The target is a pentapeptide repeat-containing protein from Candidatus Uhrbacteria.

Target sequence: MAGGSVHLRSFSDCRFVRCIFSGCDLTGSTFSDCTFEQCDLSGVKLVDCGLRQVRFVRSKLLGVDFTRCTINFFALSFDDCLVESCNFSGLPMKGTKFLDSIVRECVFGRTNLSKSSFERTDLSDSVFHDANLSEADFSRAKNYAICPTTNKVAKAKFSLPEAVSLLRGLDIELE

Starting binder: MSDPKKLIQEMKDGGDPEKLAREIFGLFGMDDPASLKVEKLPNKDASNDPNIVRFRATYKGYEYVMKVNLEKLSQTLEQIQ

Every structure and outcome here is a computer model's view of the interface, not a laboratory measurement.

## Design 1: positions 25 and 66

We begin with Phe25Leu/Met66Arg, in the binder's second helix and third strand. The starting binder, our current lead, cannot be placed reliably on the target, so we don't know what either residue touches. What the pair does, basically, is reduce predicted binding. Placement stays uncertain, though a charge may be unwelcome where the oily methionine was.

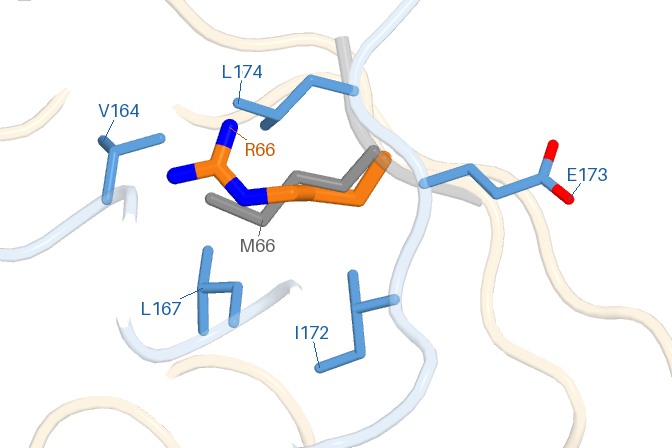
Met66Arg is shown with target Leu167, Ile172 and Leu174, the old side chain in gray, the new one in orange and the target's residues in blue. Throughout, dashed lines are the polar contacts of just the one model drawn; only those that persist from model to model count as bonds in the text.

## Design 2: positions 25 and 28

Phe25Tyr/Phe28Ala adds a hydroxyl to one ring on the binder's second helix and removes another ring altogether. Neither has an established partner. The predicted verdict is inconsequential, and we keep the current lead. Perhaps a binder that still has no settled position has little to lose.

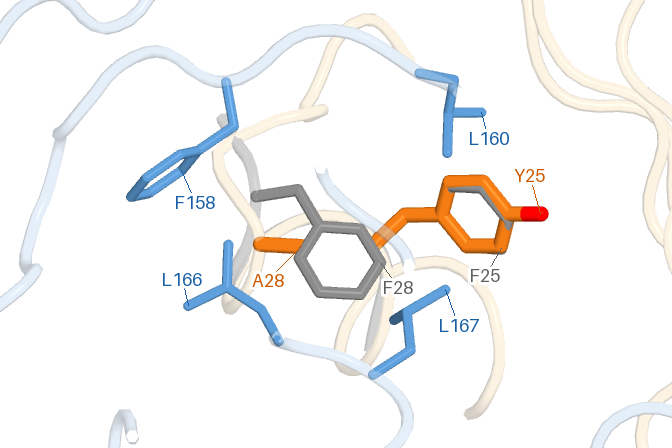
Phe25Tyr/Phe28Ala appears with target Phe158, Leu160 and Leu167, the old binder laid onto the new pose.

## Design 3: positions 28 and 69

Phe28Thr/Asn69Phe takes a ring off the binder's second helix and puts one on its third strand, at sites whose contacts are unknown. The modelled interface is plausibly about as stable as before, so neither replacement is kept. There is still no dependable arrangement to interpret.

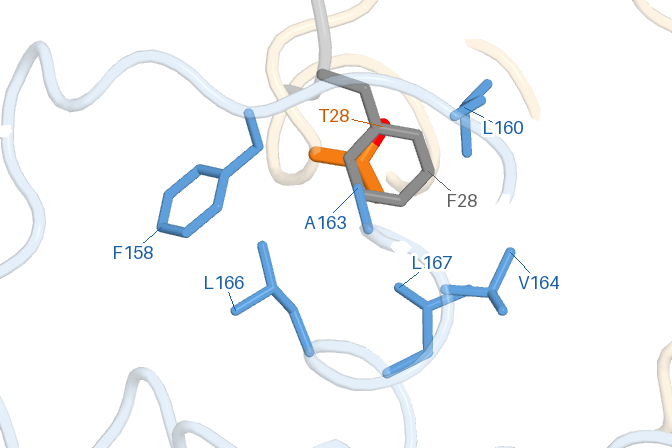
Phe28Thr is drawn with target Phe158, Leu160, Leu166 and Leu167.

## Design 4: positions 59 and 66

Next is Tyr59Gln/Met66Lys, on the binder's second and third strands, again without assigned partners. For this binder, the pair is predicted to hinder binding. No trustworthy contacts emerge, but both replacements make the sheet more polar, which could cost useful hydrophobic surface.

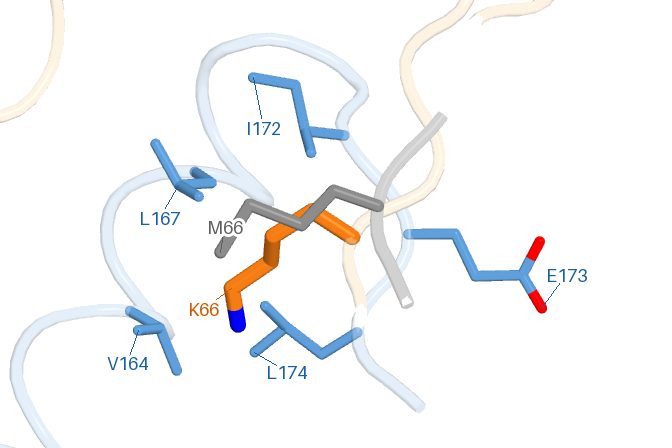
Met66Lys is shown with target Leu167, Ile172 and Leu174.

## Design 5: positions 59 and 64

Tyr59Pro/Tyr64Arg replaces two tyrosines in the binder's sheet, neither with a defined contact. What this does is lower the expected binding. The complex remains unresolved, so we have only general chemistry: proline lacks the backbone NH that strands use for pairing, and arginine trades a ring for a charge. Either could be responsible.

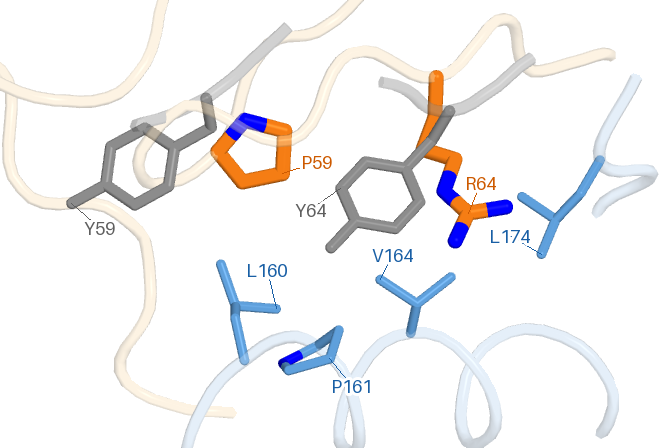
Tyr59Pro/Tyr64Arg appears with target Leu160, Pro161, Val164 and Leu174.

## Design 6: positions 24 and 28

Back on the binder's second helix, where partners are undetermined, Ile24Tyr/Phe28Lys introduces a bulky ring and a positive charge. The computed verdict is detrimental. The binder again finds no convincing position; possibly this face of the helix tolerates extra bulk or charge poorly.

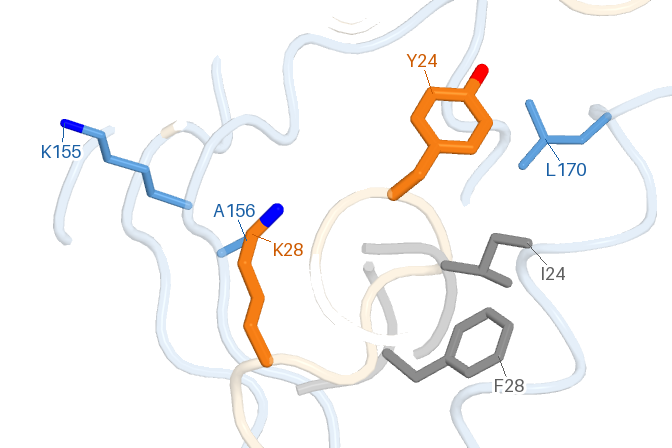
Ile24Tyr/Phe28Lys is shown with target Lys155, Ala156 and Leu170, the old binder superimposed on the new pose.

## Design 7: positions 62 and 64

Tyr62Asn/Tyr64His puts smaller polar side chains on the binder's third strand, in place of tyrosines whose contacts we cannot assign. The predicted interface is plausibly about as stable as it was. With the docking still unclear, contacts offer no explanation, and the current lead stays.

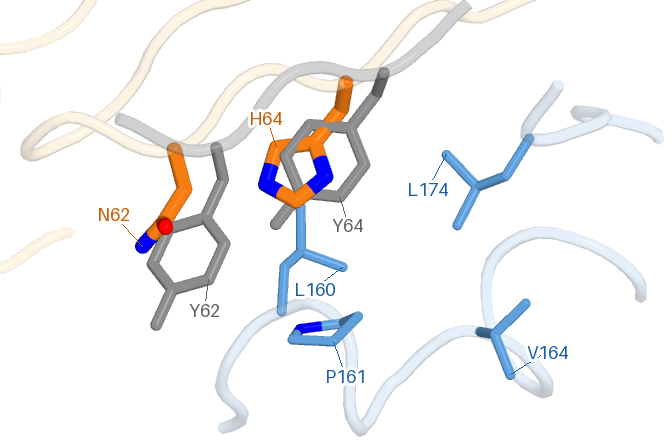
Tyr62Asn/Tyr64His is drawn with target Leu160, Pro161, Val164 and Leu174.

## Design 8: positions 65 and 67

On the same binder strand, Val65Leu/Lys67His changes two more residues without known partners. This pair hinders binding in the prediction, and the binder's position remains doubtful. Leucine favors strands less than valine does, and histidine gives up most of lysine's charge; either might matter.

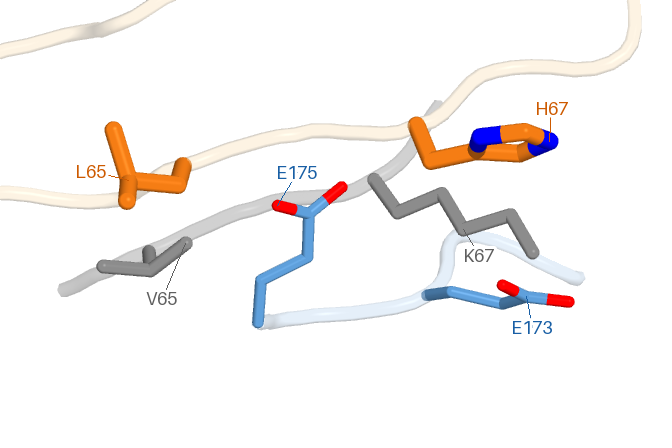
Val65Leu/Lys67His appears with target Glu173 and Glu175.

## Design 9: positions 28 and 79

Phe28Tyr/Gln79Ile adds a hydroxyl on the binder's second helix and removes an amide from its third. We can't say what the original residues touch. The effect, basically, is weaker predicted binding. Without a credible complex, the cause remains open.

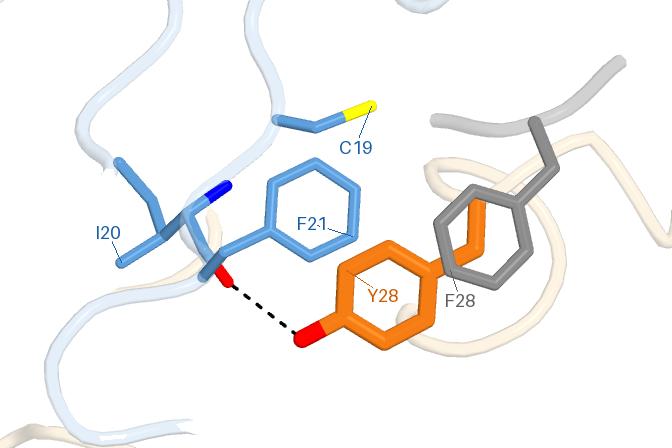
Phe28Tyr is shown with target Cys19, Ile20 and Phe21, the old binder overlaid on the new pose.

## Design 10: positions 24 and 54

Ile24Tyr/Arg54His alters the binder's second helix and second strand, where contacts are likewise undefined. The verdict on predicted binding is detrimental, and placement is still ambiguous. Both designs with binder Tyr24 fare worse, suggesting a poor fit, although each carries another replacement that could be to blame.

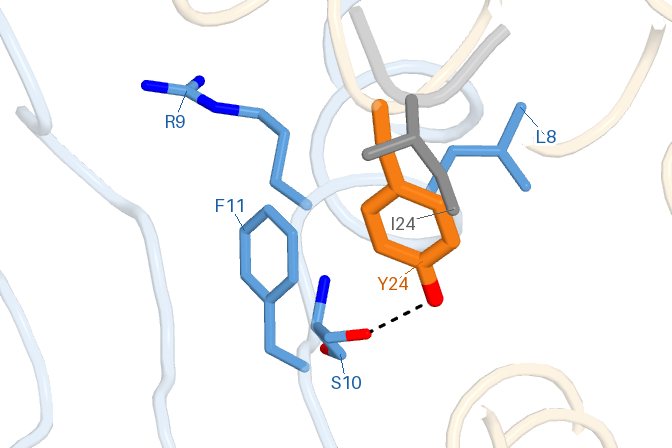
Ile24Tyr appears with target Leu8, Arg9, Ser10 and Phe11, the old binder laid onto the new pose.

## Design 11: positions 75 and 76

Gln75Lys/Thr76Ala changes neighbors on the binder's third helix, neither with an identifiable partner. The modelled interface afterward is plausibly more stable, and this becomes the current lead.

Now we can read contacts. Binder Ala76 rests against target Leu170, while binder Lys75 has no lasting contact with the target. Alanine is small, nonpolar and more comfortable in a helix than threonine, so it may let the helix settle against that leucine. Still, the replacements come together, and we can't credit either alone.

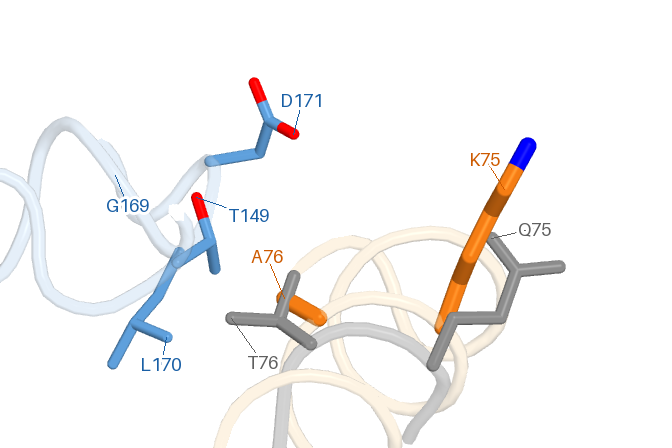
Gln75Lys/Thr76Ala is drawn with target Thr149, Gly169, Leu170 and Asp171.

## Design 12: positions 64 and 71

Now take Tyr64Phe/Glu71Asp. Tyr64, on the binder's third strand, lies against target Val164; Glu71, on its third helix, has no consistent target partner. For this binder, the pair is predicted to help binding greatly, and both replacements join the current lead.

Binder Phe64 meets target Leu160, Leu167 and Leu174, while binder Asp71 stays unengaged. Things shift elsewhere too. Binder Phe28 leaves target Ala163 for Pro148 and Phe158, forming a backbone hydrogen bond with the latter, and binder Phe25 eases away from target Leu160. Losing the hydroxyl plausibly suits this cluster of leucines and lets the binder reseat, though the aspartate could contribute indirectly.

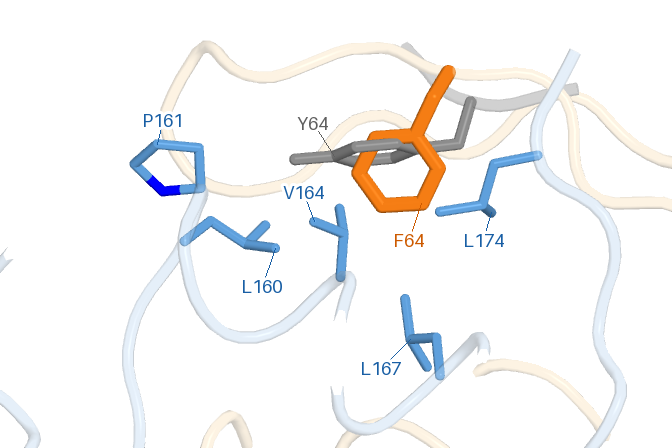
Tyr64Phe is shown with target Leu160, Val164, Leu167 and Leu174.

## Design 13: positions 25 and 66

In Phe25Ile/Met66Gly, the binder's helical Phe25 starts out just grazing target Leu160, and its strand residue Met66 presses on target Ile172 and Leu174. What these replacements do is reduce modelled binding, so we leave them behind.

Binder Ile25 holds no regular contact, and Gly66 only brushes target residues 173 to 175. Target Ile172 gains binder Phe55 but loses binder Ile24, and binder Phe64 parts from target Leu167. Glycine probably leaves a hollow and loosens the strand. A need for hydrophobic bulk here would also fit the earlier arginine and lysine results.

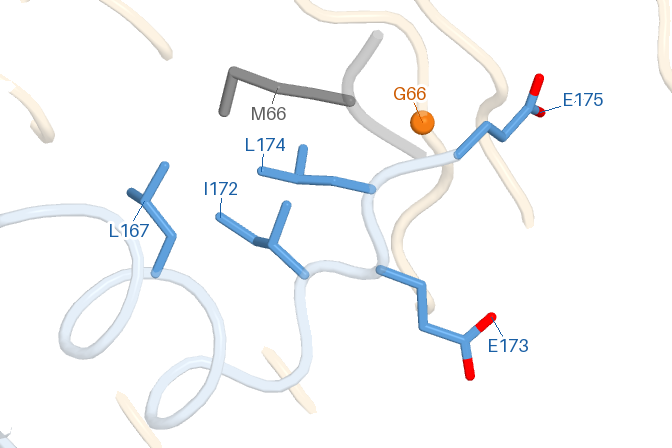
Met66Gly appears with target Leu167, Ile172, Glu173, Leu174 and Glu175.

## Design 14: positions 76 and 79

Ala76Gln/Gln79Ser returns to the binder's third helix, where Ala76 touches target Leu170 and Gln79 touches target Thr149. The predicted verdict is strongly detrimental, and the current lead stands.

Binder Gln76 reaches both of those target residues, but binder Ser79 hardly reaches Thr149. Farther off, binder Phe64 trades target Leu167 for Val164, binder Met66 loses target Leu174, and binder Lys72 loses target Asp171. The longer side chain at 76 may act as a wedge, gaining a local contact while disturbing packing elsewhere. Shortening residue 79 may add to the cost.

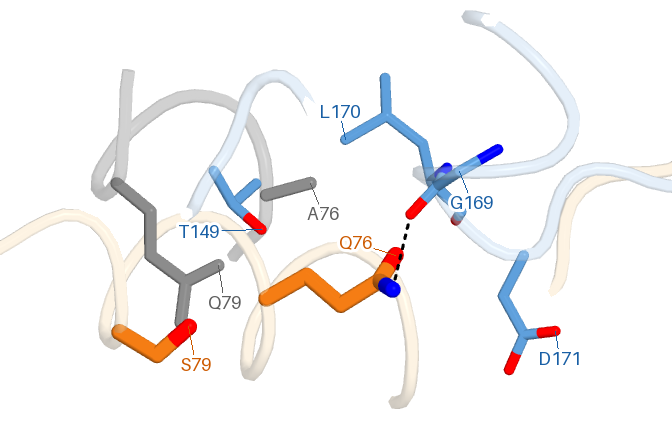
Ala76Gln/Gln79Ser is drawn with target Thr149, Gly169, Leu170 and Asp171.

## Design 15: positions 47 and 64

Ser47Pro/Phe64Leu changes a binder loop serine with no persistent target contact, along with the strand phenylalanine that meets target Leu160, Leu167 and Leu174. The computed interface is plausibly more stable, and we carry both replacements forward.

Binder Pro47 also stays off the target, and Leu64 retains only target Leu160, so the contacts don't explain the gain. Proline might stiffen the loop, or leucine might fit more easily than a rigid ring.

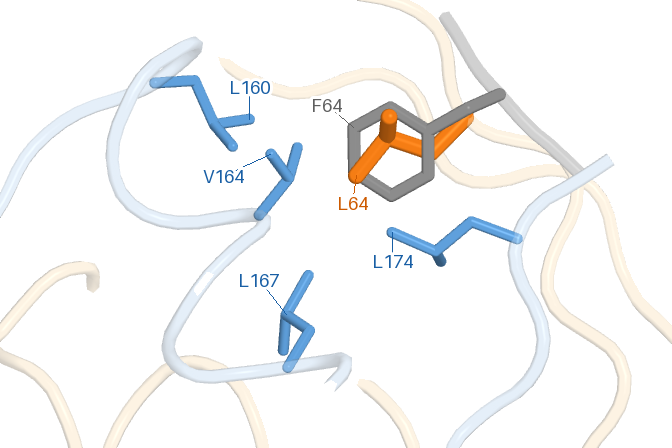
Phe64Leu is shown with target Leu160, Val164, Leu167 and Leu174.

## Design 16: positions 28 and 79

Phe28Met/Gln79Met puts methionine on two binder helices. Binder Phe28 nestles among target Pro148, Phe158, Leu166, Leu167 and Leu170, with a backbone hydrogen bond to Phe158; binder Gln79 touches target Thr149. This pair is predicted to hinder binding severely, and it is dropped.

Binder Met79 keeps the threonine contact. Met28, however, lies against target Leu160, Ala163, Val164 and Leu167, and its backbone bond moves to Leu160. Binder Phe25 picks up that same leucine, while binder Met30 loses target Ser159, Leu160 and Ala163. Once the binder is seated, the ring probably anchors this region in a way that a flexible chain cannot, although the replacement at 79 may share the blame.

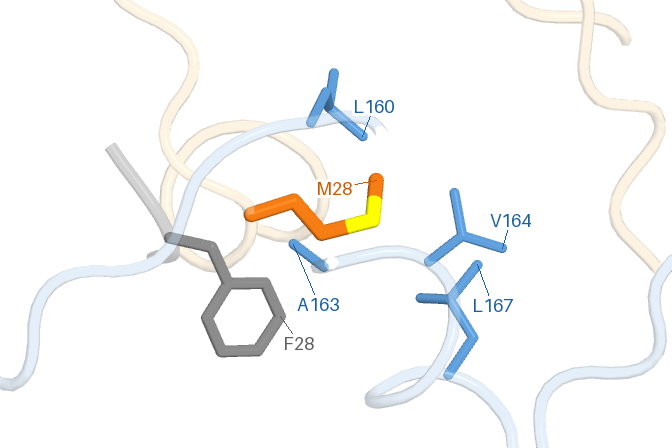
Phe28Met appears with target Leu160, Ala163, Val164 and Leu167, the old binder superimposed on the new pose.

## What the predictions favor

The best overall is design 15, which carries Ser47Pro/Tyr64Leu/Glu71Asp/Gln75Lys/Thr76Ala. Its interface is modelled with confidence, and it is predicted to bind far better than the starting binder.

Its sequence: MSDPKKLIQEMKDGGDPEKLAREIFGLFGMDDPASLKVEKLPNKDAPNDPNIVRFRATYKGYELVMKVNLDKLSKALEQIQ

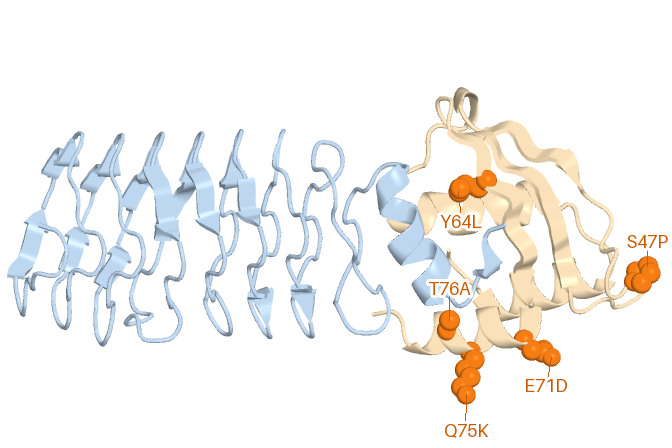
The whole final complex shows the target in pale blue and the binder in pale orange, with side chains that differ from the start as orange spheres.

So what does this target want? Every replacement comes in a pair, so lessons about single positions are inferences. The predictions chiefly favor nonpolar cover for the target's hydrophobic C-terminal region. Binder Phe28 supplies a ring between target Pro148, Phe158 and the nearby leucines. Binder Met66 spans target Leu167, Ile172 and Leu174, with binder Ile24 and Val68 also meeting Ile172. Binder Met30, Tyr59, Tyr62 and Leu64 gather around target Leu160, and at binder position 64 the favored designs have leucine or phenylalanine in place of tyrosine.

Alongside that packing, the favored binder pairs a strand with the target. Its Val65 and Lys67 make backbone hydrogen bonds to target Glu175 and Glu173, respectively, and its positively charged Arg54 forms a salt bridge with target Glu175. Its third helix brings Leu73 and a small Ala76 against target Leu170, while its Gln79 and Ile80 cover target Thr149.

On the binder, the predictions argue against positive charge or glycine at 66, tyrosine at 24 and proline at 59. Above all, once the interface has formed, they disfavor designs that give up the ring at 28 or enlarge the alanine at 76, both of which also lose the glutamine at 79.